Our target was an ImmA/IrrE family metallo-endopeptidase from Paenibacillus. The site was a stretch of strands and loops, where aromatic and other nonpolar side chains lay between acidic and basic ones.

Here is the target: MDKFIQKIVRKHRTNCPFSLAARLNITITYEDLGQTTNGFFCRRLRRNYIVLHYDAPYQQQRFTCAHEIGHFFFDKGTSYFMLEQNTLQLPAKFEHRANRFAVHLLSFGNQIEPGETITEFCLKHGIPINMHRYLEYFFPVQNKAFF

And here is the 94-residue minibinder we started from: GQEVYIYNKGSNKPYQMIYTMPLDDGKKSLKVLMKIAKETSDEEQKEVVEEMQEKVDDAYEKADELEAQGKELKVEIWIDKDGNVVALTVKEIN

Structure prediction before any mutation:
Amino acid sequence: MDKFIQKIVRKHRTNCPFSLAARLNITITYEDLGQTTNGFFCRRLRRNYIVLHYDAPYQQQRFTCAHEIGHFFFDKGTSYFMLEQNTLQLPAKFEHRANRFAVHLLSFGNQIEPGETITEFCLKHGIPINMHRYLEYFFPVQNKAFF
Amino acid sequence: GQEVYIYNKGSNKPYQMIYTMPLDDGKKSLKVLMKIAKETSDEEQKEVVEEMQEKVDDAYEKADELEAQGKELKVEIWIDKDGNVVALTVKEIN
């Protein structure tokens, strides 16, 4: 993940999800998606869309945009077997990958400072607290913490 | 739980994405997906989109009946590589 994020940020000279989407020619729209849906990624005839819930807090929209760019990179062209014989199980691994992408994009080039908590770091970079699990691959200091 | 299926017999393209959400959120997301499909379609594609819209409406009529019985429902929206809605599955959460 880290080498891929480095390549993307260097190529596009931004880690801002909204700026990155624009440079990737992804159309961002704001719509009423209901009470619990934060957004989705849609590809239609080689055009790419990120739809965000219109009434969400800015930091939530920003994280969701980063998450949906993850789907653009990793889930583009993914195929599932047709349902005519069996129902395919929804692959939770694709959501984990998109979350990991979003966390690594938003935190790119930053490390936890001396005396800073994981909570403070997440708040500073607009990362939901429940997404902190994806930071473990970003901070080699964790290996020292087990000794 | 009960499932409500929509089959797109005219499309055998592999699925691109599956969206899982509460029933009401699904209605709203489908509205956006169908709007994008209509705005990006030629005349022949618009006919296919309108046929899918009718099937979505029929499935939600049945889902609304189950919700009126006090059931809590979720929807799975299946989208092919061209961005067409090709299947809709409605499931009871418990």

None of these binders was made or assayed; the structures and binding effects were all computed.

At the start, the binder's first helix lay along the site. Its D25 hydrogen-bonded to a target loop, its K28 and K35 paired with target D32 and E31, and its V32 and L33 covered target F40. Each variant put a few swaps into the best binder so far, which I'll call the working design.

We began with M17E/A37V, and computed binding went up. Binder loop residue 17 gave up its contact with target H71, while valine at helix position 37 rested against target R44, which alanine had hardly reached. The pose shifted too, bringing binder I6 and N8 to target Y80. The extra packing may have helped, though neither swap was isolated. Both entered the working design.

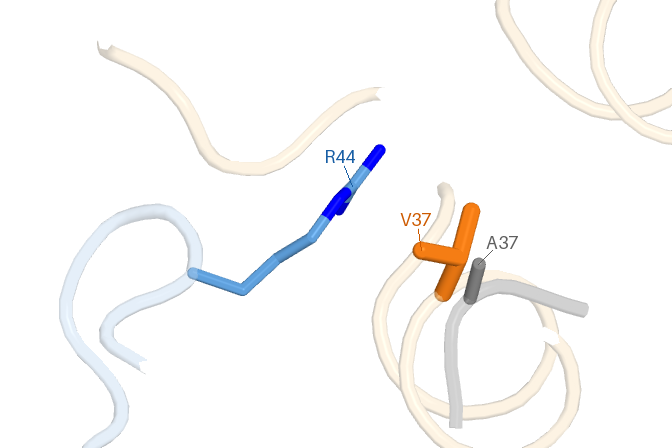
A37V beside target R44, with the old side chain gray, the new one orange and the target blue. In every panel, a dashed line is a polar contact in that particular model; the description keeps to bonds found in a majority of the models.

Next came I79F/D80Y, a predicted loss. In the binder's third strand, residue 79 moved from target Y80 to S79 and F81, and residue 80 lost its backbone hydrogen bond to target S79. The two rings may have displaced the binder, whose new I6 and N8 contacts disappeared. The working design stood.

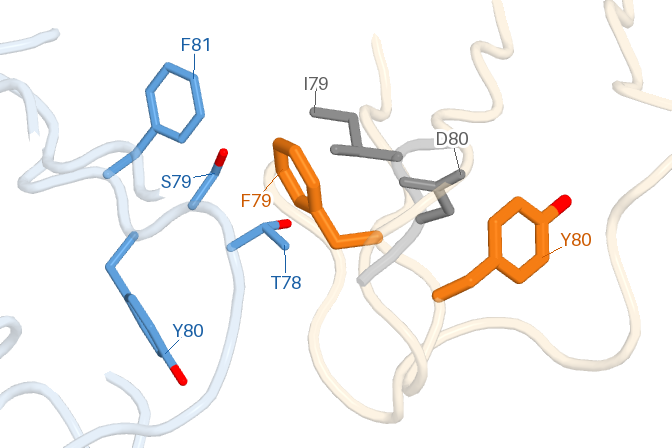
I79F and D80Y near target T78, S79, Y80 and F81.

With K28E/L33H/V37I, the modelled interaction got much weaker. No reliable pose emerged, so we could reason only from the helix's old contacts. Glutamate would face target D32 with a like charge, and histidine would bring polarity where leucine had touched target C42 and Y80. Nothing was kept.

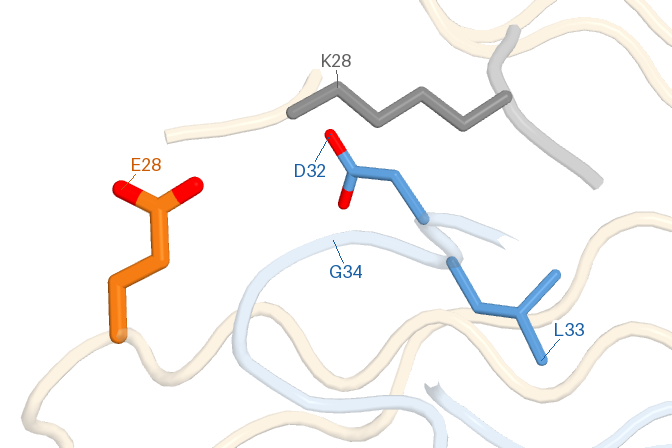
K28E laid onto the earlier pose, near target D32, L33 and G34.

L33I/I36V/I79M brought a large predicted loss and was dropped. Binder L33 and I79 had both touched target Y80, while binder I36 had fitted against target F40, C42 and Y49. All three stayed hydrophobic, so shape probably mattered, but the new pose was too uncertain to show how.

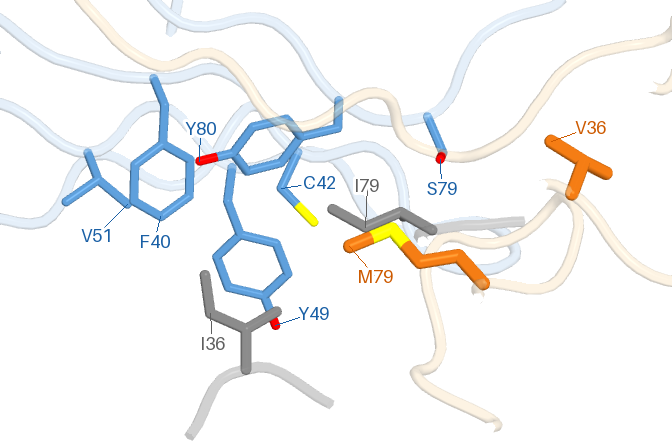
I36V and I79M laid onto the earlier pose, near target F40, C42, Y49 and Y80.

Computed binding fell steeply for K28V/I79M/K81E, which was also set aside. The binder could not be placed with confidence. Valine could not have kept the salt bridge to target D32, one plausible cause, whereas binder loop residue K81 had only grazed target S79.

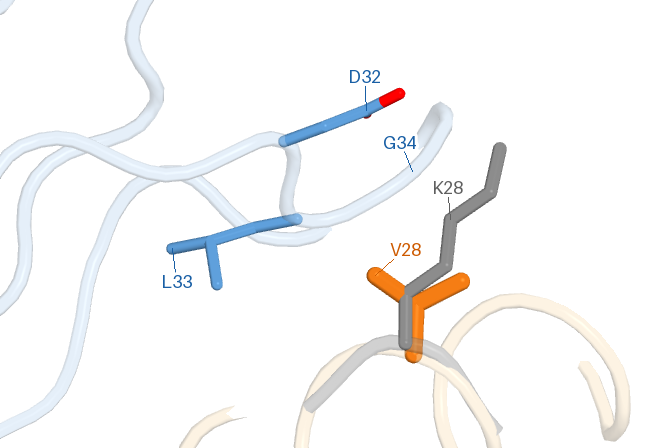
K28V beside target D32, L33 and G34.

Then D25N/L33I/I36V was predicted to be very harmful, leaving the working design unchanged. Binder D25 had hydrogen-bonded to the backbone of target Q35 and T36, a job that suits a carboxylate. But no dependable pose emerged, and the other two swaps had already figured in a large loss, so asparagine could not be singled out.

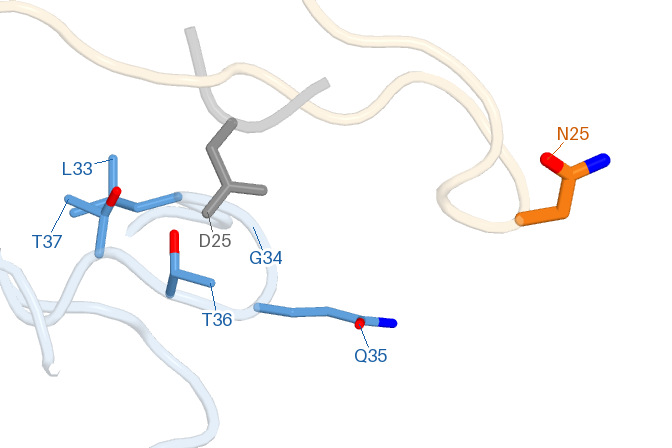
D25N laid onto the earlier pose, beside target G34, Q35 and T36.

For S11E/L33M, the modelled interaction weakened sharply, and both swaps were discarded. Binder loop residue S11 had shared a backbone hydrogen bond with target G77. Disturbing that loop, or the leucine's fit against target C42 and Y80, might have been responsible, but the pose was unresolved.

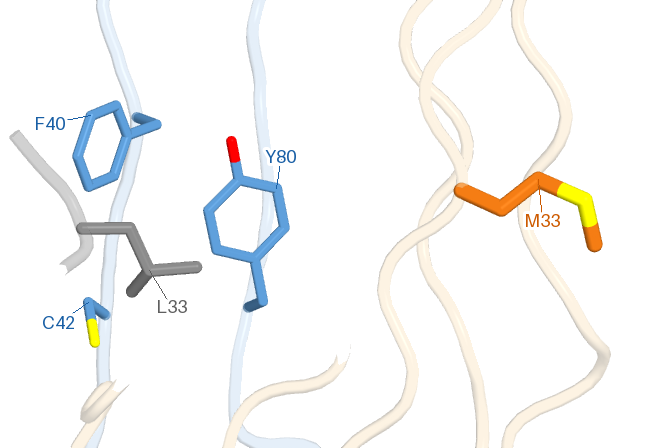
L33M laid onto the earlier pose, near target F40, C42 and Y80.

I18V/V32G sent computed binding far down, with no trustworthy pose. Binder I18, in the second strand, had touched target F94, and binder V32 had covered target E31, F40 and V51. Glycine has no side chain and tends to loosen helices, and either could have hurt. Neither swap survived.

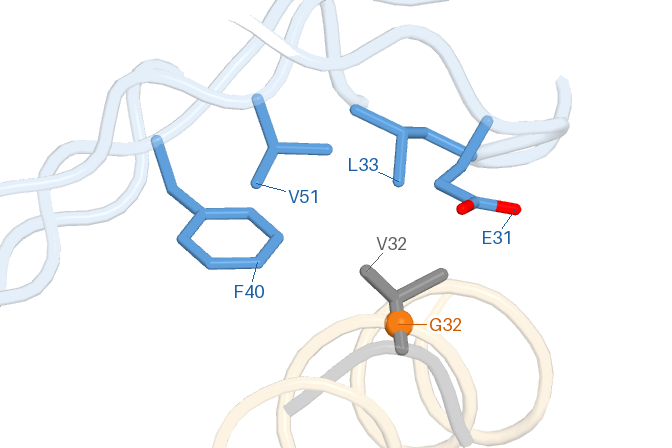
V32G near target E31, L33, F40 and V51.

V37Y/K81T gave a predicted loss and was left behind. Tyrosine still leaned on target R44, and threonine only brushed target K76. However, the binder moved and its I6 and N8 contacts went, perhaps to make room for the ring.

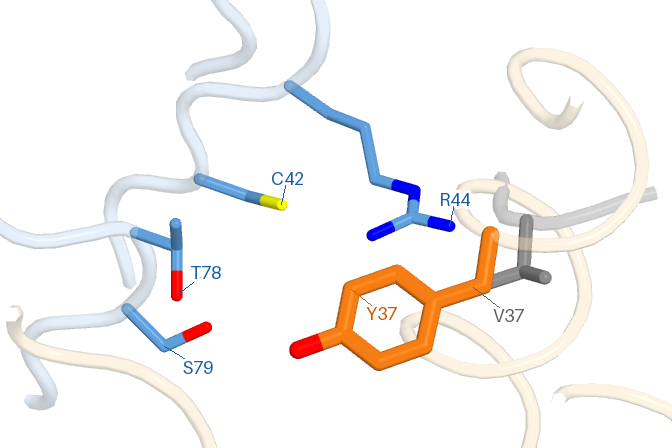
V37Y near target C42, R44, T78 and S79.

We then came to K28N/I36W/V37Y, predicted to be severely harmful. It removed the positive charge facing target D32 and put two bulky rings side by side on the helix, near target Y49 and R44. Crowding was plausible, though no credible pose showed it. The working design stayed.

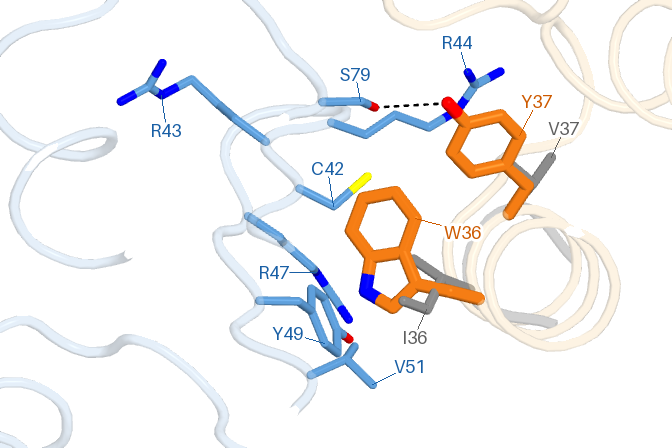
I36W and V37Y near target C42, R44, R47 and Y49.

With K9P/S41A, computed binding dropped a long way, so both were rejected. Alanine lacked the hydroxyl with which binder S41, just past the helix, could hydrogen-bond to target R44. Proline made no lasting contact, and may have distorted the loop beside binder N8, which let go of target T78 and Y80.

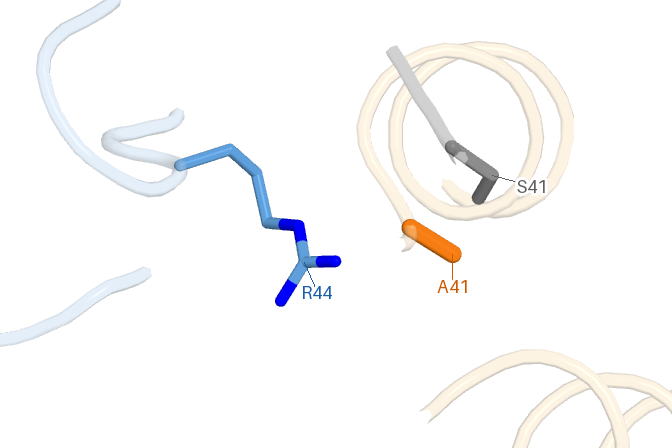
S41A beside target R44.

S29I/V32S/L88P made the modelled interaction stronger. At helix position 29, serine had only skimmed the surface, whereas isoleucine nestled against target L33, T37 and L83. Binder S32 kept target E31 and F40 but lost V51, and binder loop residue 88 still had no stable contact. As the pose shifted, binder N8 traded the backbone of target Y80 for that of F81, binder N12 bonded to the backbone of target K76, and binder K13 paired with target D75. Filling a largely nonpolar patch seemed a likely contributor, but the swaps came together. All three joined the working design.

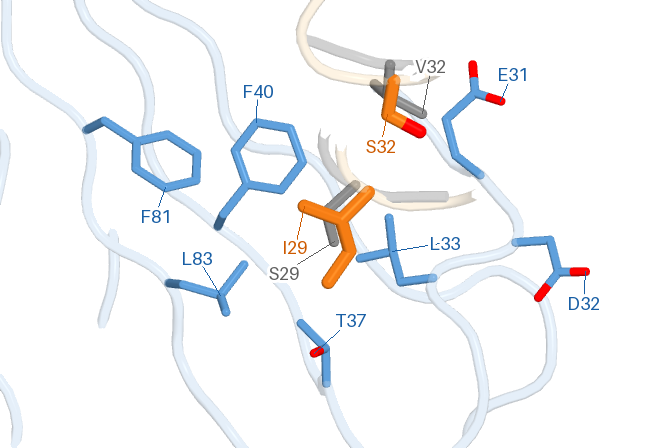
S29I and V32S near target E31, L33, T37, F40 and L83.

Against that design, Y15N/E17S/V37I was predicted to be harmless but no better, and was not adopted. Binder loop residues 15 and 17 both left target F94, while isoleucine kept valine's contacts with target R44. Removing a negative charge near target E95, along with new packing on target F81 and M82, may have offset the losses.

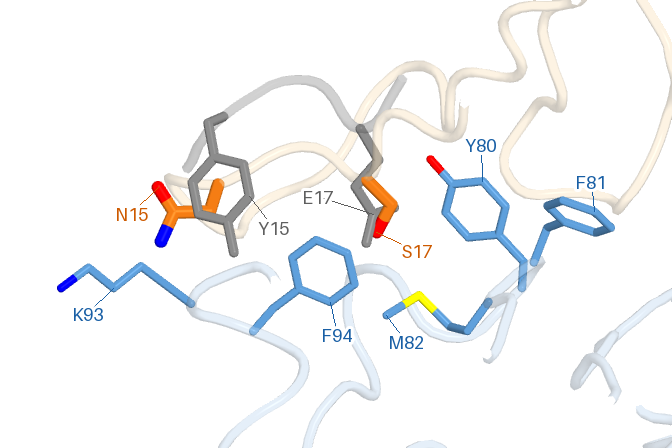
E17S and Y15N near target M82, K93 and F94.

P22Y/K28I produced a large predicted loss and went no further. Binder P22, in the second strand, had scarcely met target T36. Isoleucine at 28 removed the salt-bridge partner of target D32, the more obvious suspect, but without a reliable pose the tyrosine could not be cleared.

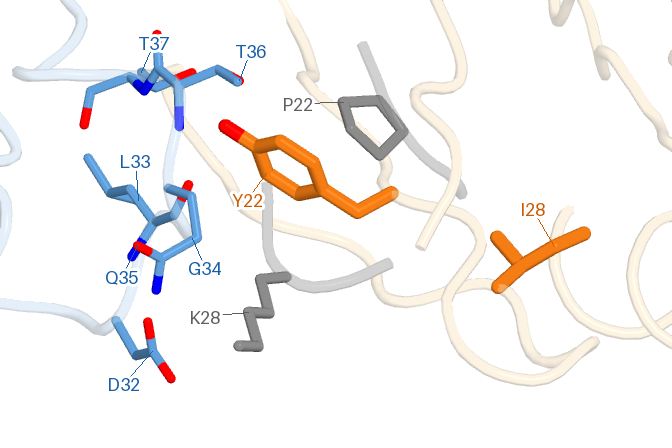
K28I and P22Y laid onto the earlier pose, near target D32, L33 and T36.

Computed binding held about level with N8D/E17H/D82E. In the binder's first strand, residue 8 switched its hydrogen bond from target F81 to S79. Histidine kept the packing on target M82 and F94 without the like charge, while binder loop residue 82 lost its backbone bond to target R44. These changes apparently balanced, and the working design remained.

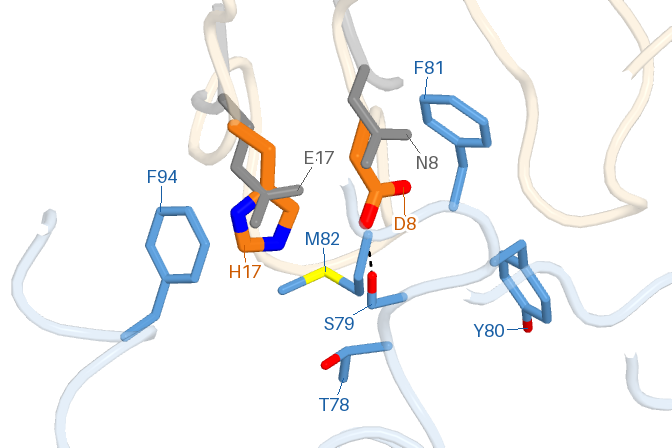
E17H and N8D near target S79, F81, M82 and F94.

The modelled interaction got weaker with Y19V/I36M, so neither was retained. In the second strand, tyrosine had lain against target F81 and L83 and hydrogen-bonded to the L83 backbone. Valine touched target L83 and Q85 but made no such bond, and methionine at 36 lost target F40. Either lost aromatic contact might have mattered.

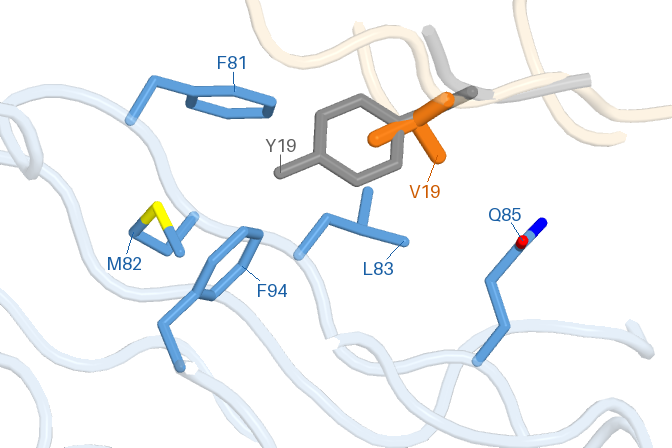
Y19V near target F81, M82, L83 and Q85.

K28Q/E39K/I79V was predicted to be harmful and was passed over. Glutamine still touched target D32 and L33, but without the salt bridge. Lysine at helix position 39 lost both packing and a hydrogen bond with target Y49, while valine kept target F81. That pointed toward the missing polar interactions, without separating them.

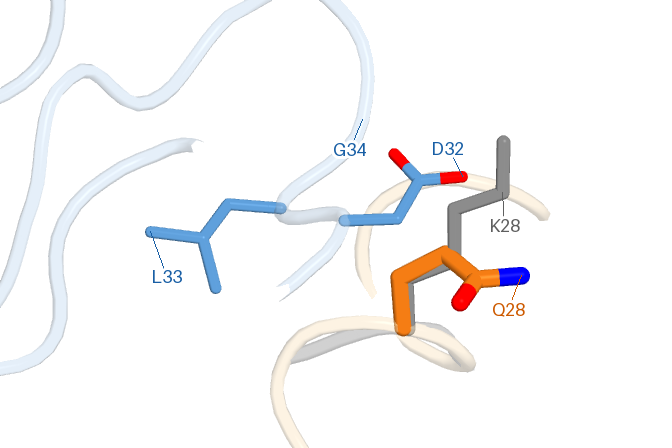
K28Q beside target D32, L33 and G34.

For D25S/K35N/G83R, computed binding went down sharply. Serine lost the hydrogen bonds to target Q35 and T36, and asparagine lost the salt bridge to target E31. Arginine, in the fourth strand, reached target C42, R44 and T78 and bonded to the target backbone, but apparently that could not compensate. These swaps were dropped.

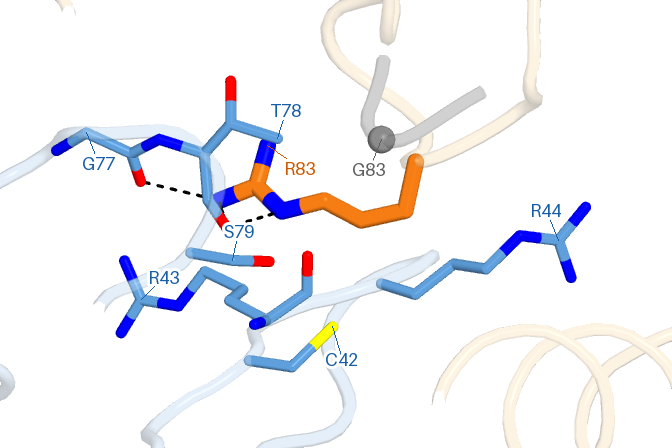
G83R near target C42, R44, G77 and T78.

So the best design overall carried M17E/S29I/V32S/A37V/L88P, with a confidently modelled interface and a large predicted gain over the start.

Here is its sequence: GQEVYIYNKGSNKPYQEIYTMPLDDGKKILKSLMKIVKETSDEEQKEVVEEMQEKVDDAYEKADELEAQGKELKVEIWIDKDGNVVAPTVKEIN

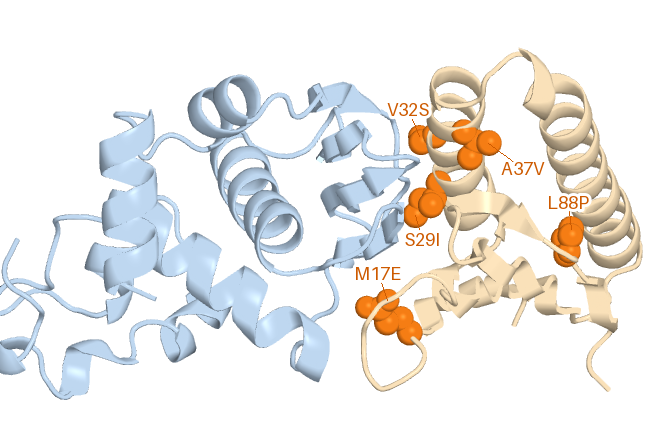
The whole final complex, with the target pale blue, the binder pale orange and side chains that differ from the start as orange spheres.

What, then, did this target want? The predictions favored a binder helix with a nonpolar middle and polar anchors. In the middle, that meant branched hydrophobic side chains: I29 against target L33 and L83, binder L33 against target F81, I36 against target F40, C42 and Y49, and a compact V37 against target R44. For anchors, it meant aspartate at 25 for the target's Q35 and T36 loop, and lysines at 28 and 35 for target D32 and E31. Farther along, binder E39, T40, S41 and N84 supplied hydrogen bonds to target Y49, R47 or R44. Beside the helix, binder Y19 and I79 covered target F81.

Binder positions 15 and 17 looked tolerant, and serine was accommodated at 32. The things to avoid, bearing in mind that swaps always came in groups, were glycine at 32, a large ring at 37, and removing the polar anchors. Every variant that replaced binder K28, L33 or I36 lowered predicted binding, even when the replacement looked conservative.